The target is the cellobiose-specific IIB component of a Lachnospiraceae PTS system: MKKIVLICVAGMSTSLLVSHMRDAAKADNYECEINAYPIADAPSVIPKADIVLLGPQVKYMSNKLKNEYPEKIIEAIDMRVYGMIDGKGALAQARRSMEE

The starting binder is a 123-residue nanobody: QVQLVESGGGVVQPGRSLRLSCAASGFTSRVPVEGWYRQAPGKQRELVASIDVEENKINYADSVKGRFTISRDNSKNTMYLQMNSLKPEDTAVYYCARFASPPDDEDYLEYYWGQGTQVTVSS

The predicted pose of the binder on its target:
Amino acid sequence: MKKIVLICVAGMSTSLLVSHMRDAAKADNYECEINAYPIADAPSVIPKADIVLLGPQVKYMSNKLKNEYPEKIIEAIDMRVYGMIDGKGALAQARRSMEE
Amino acid sequence: QVQLVESGGGVVQPGRSLRLSCAASGFTSRVPVEGWYRQAPGKQRELVASIDVEENKINYADSVKGRFTISRDNSKNTMYLQMNSLKPEDTAVYYCARFASPPDDEDYLEYYWGQGTQVTVSS
Repeated sequence: MKKIVLICVAGMSTSLLVSHMRDAAKADNYECEINAYPIADAPSVIPKADIVLLGPQVKYMSNKLKNEYPEKIIEAIDMRVYGMIDGKGALAQARRSMEE
Repeated sequence: QVQLVESGGGVVQPGRSLRLSCAASGFTSRVPVEGWYRQAPGKQRELVASIDVEENKINYADSVKGRFTISRDNSKNTMYLQMNSLKPEDTAVYYCARFASPPDDEDYLEYYWGQGTQVTVSS
């Protein structure tokens, strides 16, 4: 079971994106855990994650986090995927990075 | 401060039309996405229509295709939702939203939501 962690700011758009990602995973019979956390929780959640997706508001932390967790897959969510609240696109981004 | 204010909601009978407006105040330097969402009692907020402004693409929820039309008037900084052939299941609070940046930081994108306008379709 894969653990997909989003590091994002709290809000309606993040909640909808996670919900849409979970719906897409269910539709594909893909077993995973998908949860969003604020940047302050990064030290407690990143070590357990299979992939970390960064929301646009925390994208500036990408290089720092990659240096701190060089073994982890850490990517910024595509801007259009986040802006369209495209859960299928966000899940596809995560799966592509984990399996490629 | 970016603020979005919806208007045009009301109580109408099935089959009638309404036009919602979303007036934006405050200035943005970039607005890649804007759209309309709705939330019925006890349900999660759902997409109604969106505009990918930079790619010039419009998306509609399947439940509203052919009945609703999203549009913009750039001269008034206003987005519209024309709702035709209204049904009781369209009853919801309608919110406009923008994925936009402030005037002084084009690379900082944030989702802004209005306060909502009630649409009630009852027979």

Numbering runs sequentially along each chain rather than by an antibody scheme. Every binding outcome here, like every structure, is computed rather than measured.

The site comprises two helical stretches of the target (Met12 to His20 and Met79 to Met84) and the loop residues Pro56, Gln57 and Ile85. The binder's CDR1 lies against target Met79, Gly83 and Met84, CDR2 faces target Arg80, and CDR3 reaches from target Gln57 to Ser13. Framework residues meet target Met12, Leu16, Ser19 and Ile85. Each step edits the binder and is compared with the parent sequence, the best design up to that point.

In step 1, Leu109→Gln is predicted to weaken binding. The CDR3 leucine rests against target Met79, whereas glutamine only grazes it, and binder Trp113 loses contact with target Leu16. A polar amide is probably a poorer partner for methionine. Leucine stays.

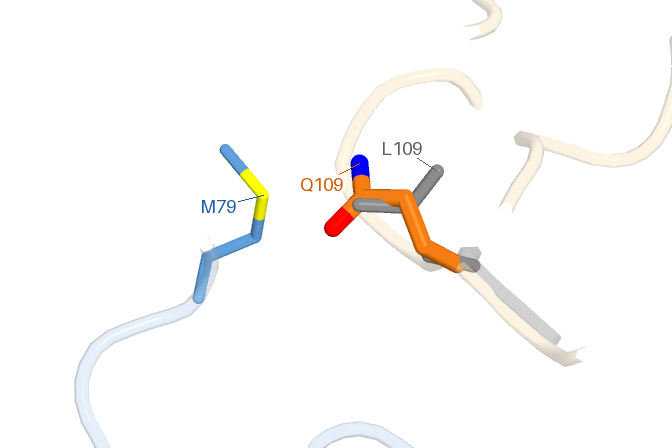
Leu109→Gln beside target Met79, with the old side chain in gray, the new one in orange and target residues in blue. Only one of the repeated predictions is pictured each time, with dashes for its possible hydrogen bonds; the discussion ignores those that don't recur across predictions.

If Asp52→Ile is made (step 2), binding is expected to be far poorer. The edit removes the CDR2 carboxylate that forms a salt bridge with target Arg80, and the variant cannot be placed reliably. This parent sequence appears to depend on that charge pair, and keeps it.

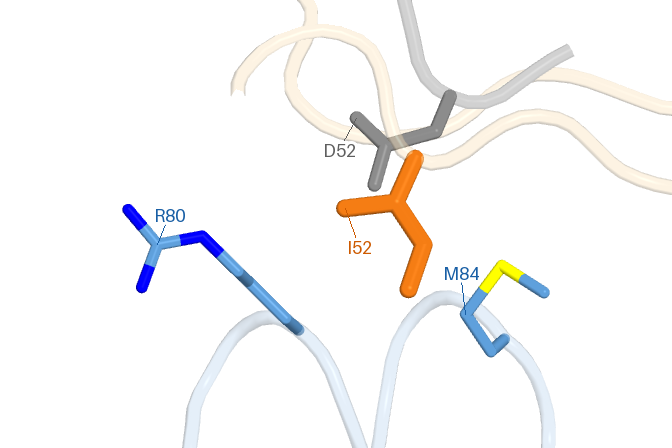
Asp52→Ile beside target Arg80 and Met84.

For Ser50→Ile/Asp52→Tyr/Tyr108→Gln/Leu109→Asn (step 3), the finding is that predicted binding deteriorates sharply. The edits remove the same salt bridge, along with the CDR3 side chains that lie against target Gln57 and Met79. No dependable pose emerges, blame cannot be apportioned, and the set is dropped.

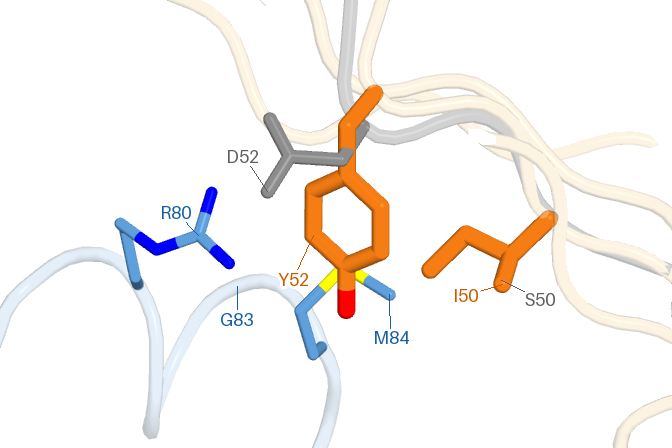
Asp52→Tyr and Ser50→Ile, laid onto the parent's pose, near target Arg80, Gly83 and Met84.

Step 4 concerns Val33→Asn. It greatly hurts predicted binding. The CDR1 valine sits against target Gly83 and Met84, while the asparagine variant has no well-defined placement. The patch plausibly disfavors burying a polar group, and valine is retained.

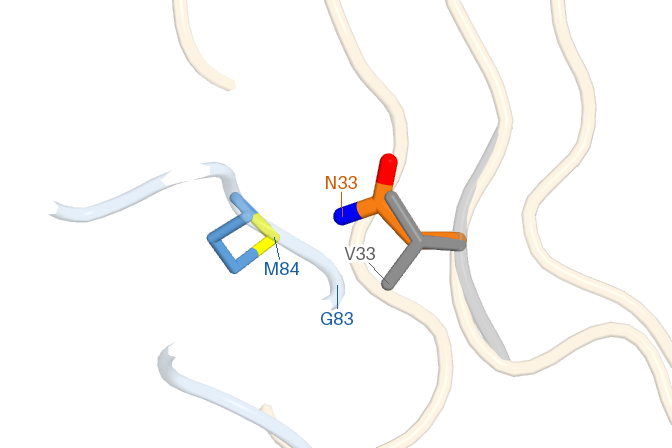
Val33→Asn, laid onto the parent's pose, near target Gly83 and Met84.

In step 5, Asp52→Ile/Glu55→Asp/Leu109→Tyr/Tyr111→Phe weakens modelled binding. Two CDR2 partners of target Arg80 change together, and position 111, which hydrogen-bonds to the backbone of target Gly83, loses its hydroxyl. Either change could contribute, but the pose is too uncertain to reveal new contacts. The starting design remains the parent sequence.

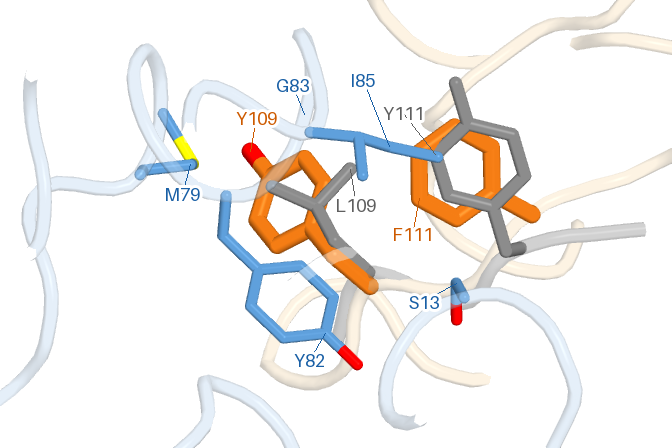
Tyr111→Phe and Leu109→Tyr among target Ser13, Met79, Tyr82, Gly83 and Ile85.

If Pro102→Asp/Asp107→Tyr/Leu109→Tyr/Tyr111→His is introduced into CDR3 (step 6), binding is expected to be better. His111 preserves the tyrosine's contacts, adds a hydrogen bond to target Ser13 and meets target Tyr82. Tyr109 still covers target Met79 and gains a backbone hydrogen bond with target Gln57. Tyr107 only brushes target Pro56, and position 102 has no lasting contact before or after.

Elsewhere, binder Tyr37 and Arg45 gain backbone-mediated hydrogen bonds with target Met84 and His20, respectively, and binder Ser50 meets that methionine, although binder Val33, Gln44 and Trp113 each lose a contact. The added hydrogen bonds may explain the gain, but no edit is isolated. All four are carried forward.

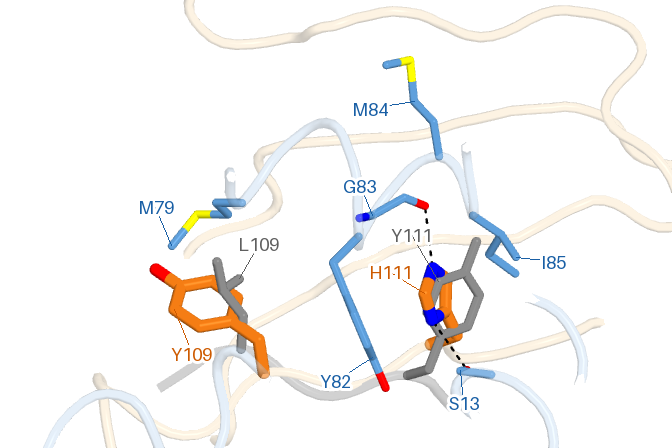
Tyr111→His and Leu109→Tyr among target Ser13, Met79 and Tyr82 through Ile85.

For Asp52→Ile on this new parent sequence (step 7), the result is that predicted binding improves. Isoleucine gives up the salt bridge but lies against target Arg80 and Met84. Binder Glu55 now pairs with the arginine while binder Glu54 ceases to, and the like charge of binder Arg30 is no longer close to it. Binder Val33 regains target Met84, and binder Pro32 loosens from target Met79.

The same edit is strongly unfavorable in step 2, so its effect depends on the CDR3 background. Perhaps the added hydrogen bonds hold the binder well enough for CDR2 to rearrange. Ile52 is kept.

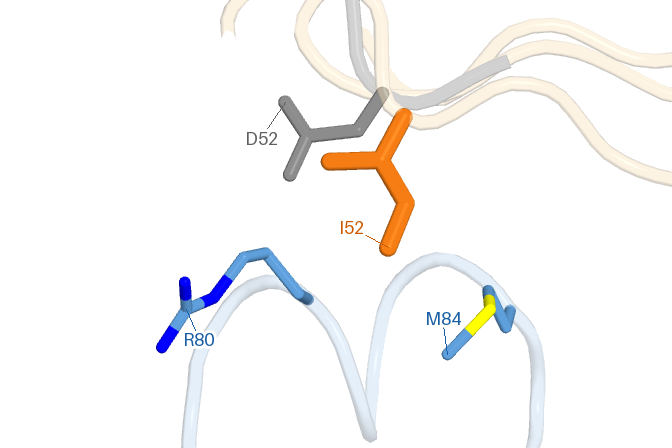
Asp52→Ile beside target Arg80 and Met84.

Step 8 turns to Val33→Ala/Ile52→Arg/Tyr108→Trp/Tyr109→Arg. The set severely hurts computed binding, yields no trustworthy pose and is discarded. Arg52 would put a positive charge beside target Arg80, and Arg109 another against nonpolar target Met79, both plausible liabilities.

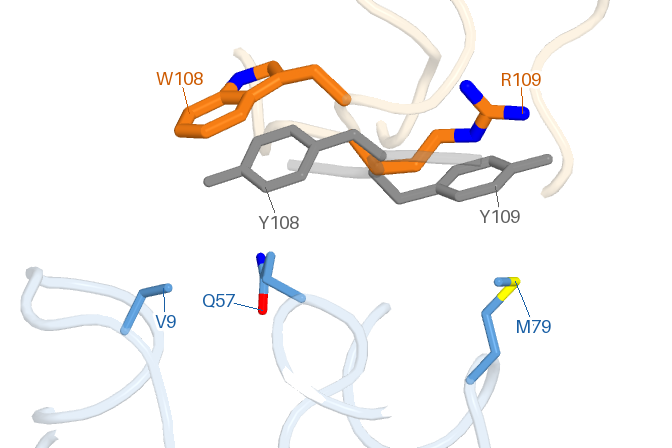
Tyr109→Arg and Tyr108→Trp, laid onto the parent's pose, near target Val9, Gln57 and Met79.

In step 9, Ser50→Tyr/Glu55→Gln/Tyr108→Gln/His111→Val is predicted to weaken binding greatly. Gln55 cannot form the salt bridge with target Arg80, and the Val111 side chain cannot hydrogen-bond to target Ser13. With the variant's placement unresolved, these remain possible causes only. The parent sequence stands.

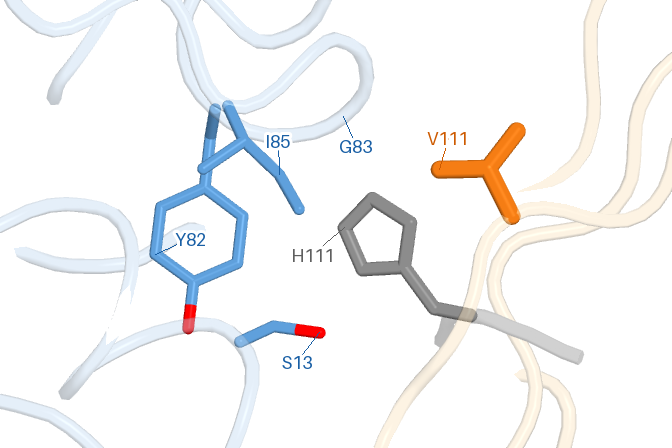
His111→Val among target Ser13, Tyr82, Gly83 and Ile85.

If Pro32→Ile/Asp105→Asn/Tyr108→Leu is made (step 10), binding is expected to be better. In CDR1, proline only skims target Met79, whereas isoleucine lies against target Arg80, perhaps using its aliphatic stem. Binder Phe99 also settles against target Pro56, and binder His111 adds a hydrogen bond to the backbone of target Tyr82. Position 105 has no steady partner either way, and Leu108 gives up most of the contact with target Gln57, suggesting that this contact is dispensable. The three edits enter the parent sequence together.

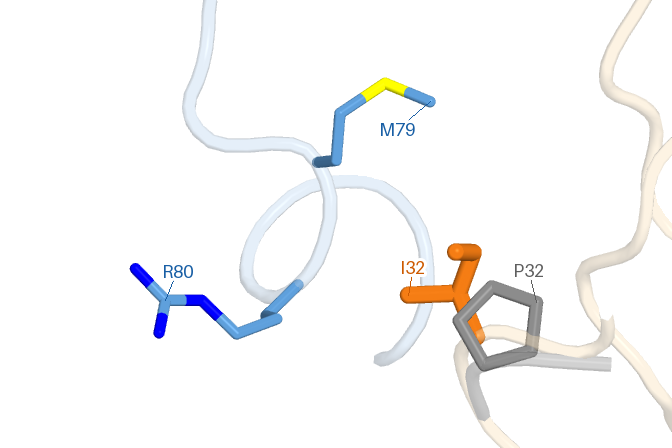
Pro32→Ile beside target Met79 and Arg80.

For Ile32→Phe/Ser50→Ile/Ile52→Val/His111→Leu (step 11), the outcome is that modelled binding deteriorates steeply. Three edits resize side chains that touch target Arg80 or Met84, and the fourth removes the polar ring beside target Ser13, Tyr82 and Gly83. Poorer fit and lost hydrogen bonds may both matter, but no reliable pose is available. None is retained.

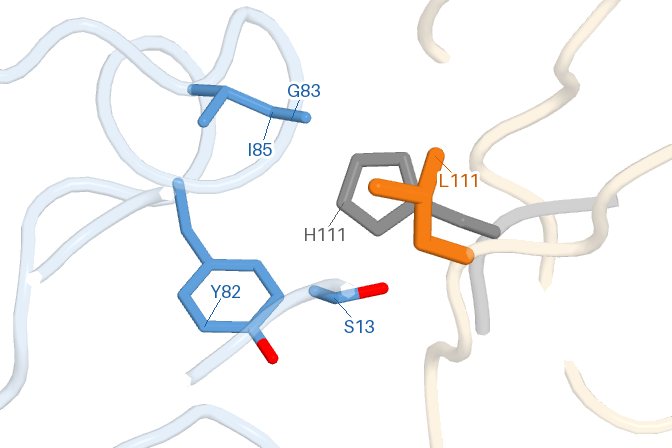
His111→Leu among target Ser13, Tyr82, Gly83 and Ile85.

Step 12 concerns Val33→Ala/Ser50→His/Asn59→Arg/Tyr109→Ala. The combination greatly hurts predicted binding. His50 and Arg59 both meet target Met84, and Arg59 adds a salt bridge with target Asp86. However, Ala33 loses target Met84 and scarcely reaches Gly83, while Ala109 keeps its backbone hydrogen bond but loses target Met79. Binder Ile32 leaves target Arg80, and framework hydrogen bonds to target Gly83 and His20 disappear. The new charge pair apparently cannot offset these losses, and the set is dropped.

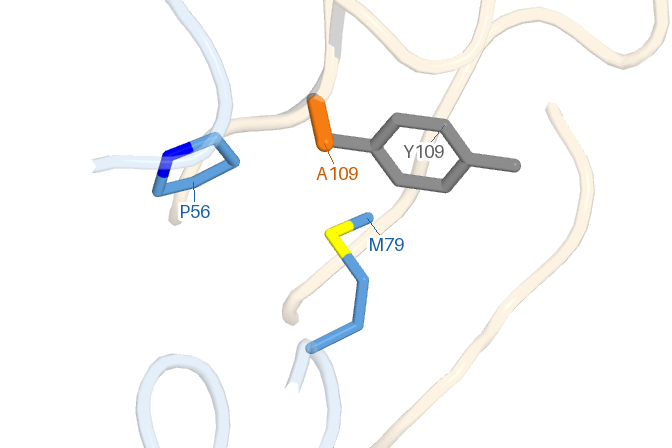
Tyr109→Ala near target Pro56 and Met79.

In step 13, Phe99→Met weakens computed binding by a wide margin. Both CDR3 side chains touch target Pro56, Met79, Tyr82 and Gly83, so the contacts do not explain the result. A rigid, flat ring may fill this space better than a flexible chain. Phenylalanine stays.

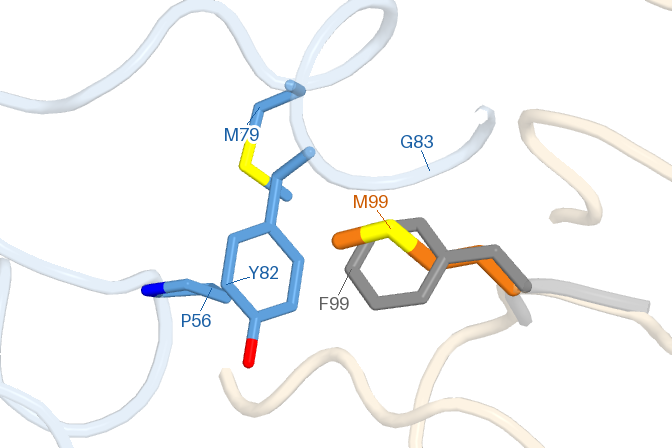
Phe99→Met among target Pro56, Met79, Tyr82 and Gly83.

If Ser29→Phe is made (step 14), binding is expected to be comparable. Neither residue at this CDR1 position engages the target consistently, which probably accounts for the indifference. The edit is not adopted.

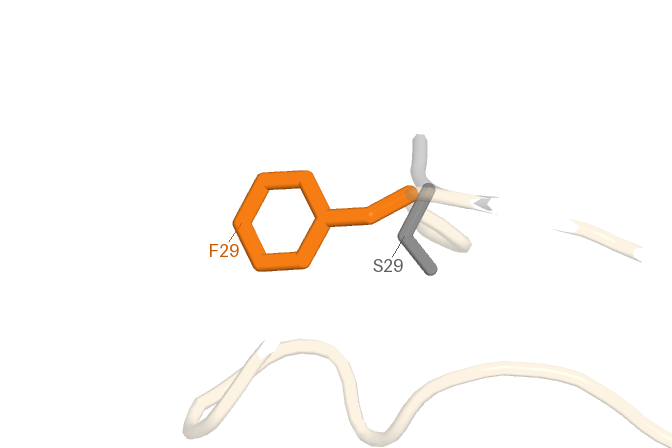
Ser29→Phe, with no target residue close enough to be drawn.

For Ile32→Leu/Phe99→Tyr/Tyr109→Thr (step 15), the finding is that predicted binding deteriorates. Leu32 shifts from target Arg80 to Met79, Tyr99 loses target Pro56, and Thr109 trades target Met79 for a further hydrogen bond to target Gln57. Binder Tyr107 gains target Lys59 and Tyr60, but binder His111 loses its bond to the target Tyr82 backbone. The new contacts seem worth less than those they replace, and the parent sequence is unchanged.

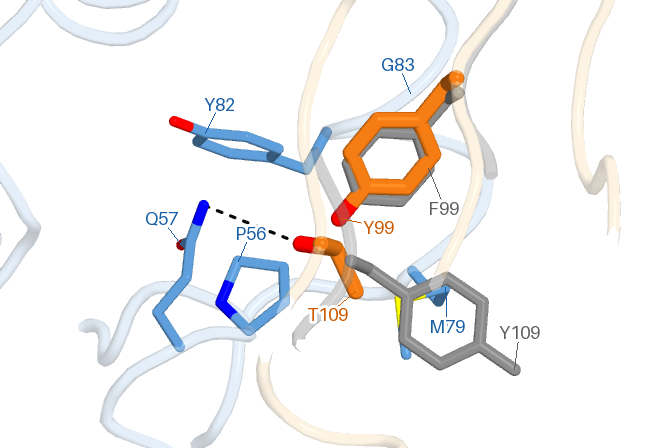
Phe99→Tyr and Tyr109→Thr among target Pro56, Gln57, Met79, Tyr82 and Gly83.

Step 16 turns to Asn59→Asp/Phe99→Thr/Leu108→His. The set severely hurts modelled binding, leaves the pose uncertain and is discarded. Binder Asn59 and Leu108 make only glancing contacts, so loss of the Phe99 ring is the likeliest cause, consistent with step 13 though not isolated here.

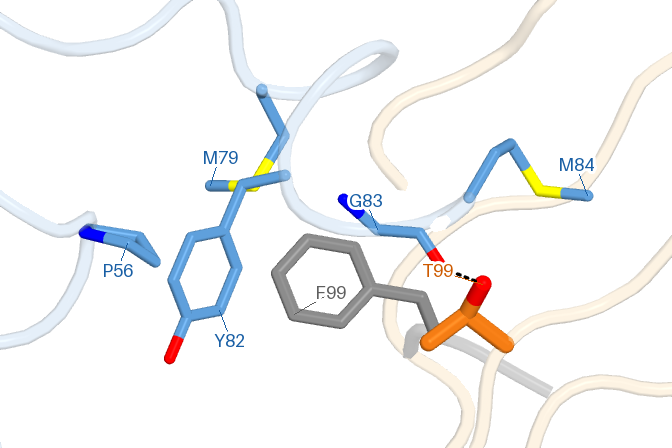
Phe99→Thr among target Pro56, Met79, Tyr82, Gly83 and Met84.

The best design overall is that of step 10, which carries Pro32→Ile/Asp52→Ile/Pro102→Asp/Asp105→Asn/Asp107→Tyr/Tyr108→Leu/Leu109→Tyr/Tyr111→His. Its interface is modelled with confidence, and it is predicted to bind far better than the starting design.

Its sequence is: QVQLVESGGGVVQPGRSLRLSCAASGFTSRVIVEGWYRQAPGKQRELVASIIVEENKINYADSVKGRFTISRDNSKNTMYLQMNSLKPEDTAVYYCARFASDPDNEYLYEHYWGQGTQVTVSS

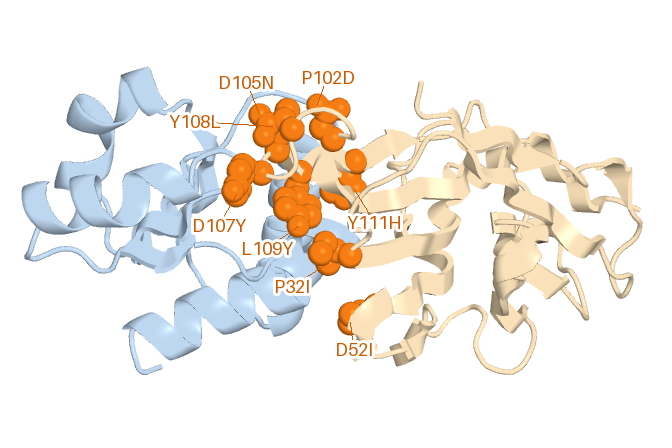
The whole final complex, with the target in pale blue, the binder in pale orange and side chains that differ from the start as orange spheres.

The predictions favor a binder that covers target Met79 to Met84 with nonpolar side chains and hydrogen-bonds to the backbone there. Single edits support phenylalanine at binder position 99, valine at 33 and, once CDR3 is remodelled, isoleucine at 52, with Glu55 supplying the charge partner for target Arg80. Grouped edits suggest a hydrogen-bonding ring such as histidine at 111, a bulky, uncharged residue such as tyrosine at 109, isoleucine at 32 and a small residue at 50. Framework Tyr37, Gln44, Arg45 and Trp113 complete the interface but are untested.

The predictions disfavor replacing Phe99, placing a polar amide at 33 or 109, and removing Asp52 from the starting background. Combinations that shrink 33 or 109, or make 111 aliphatic, also fare poorly.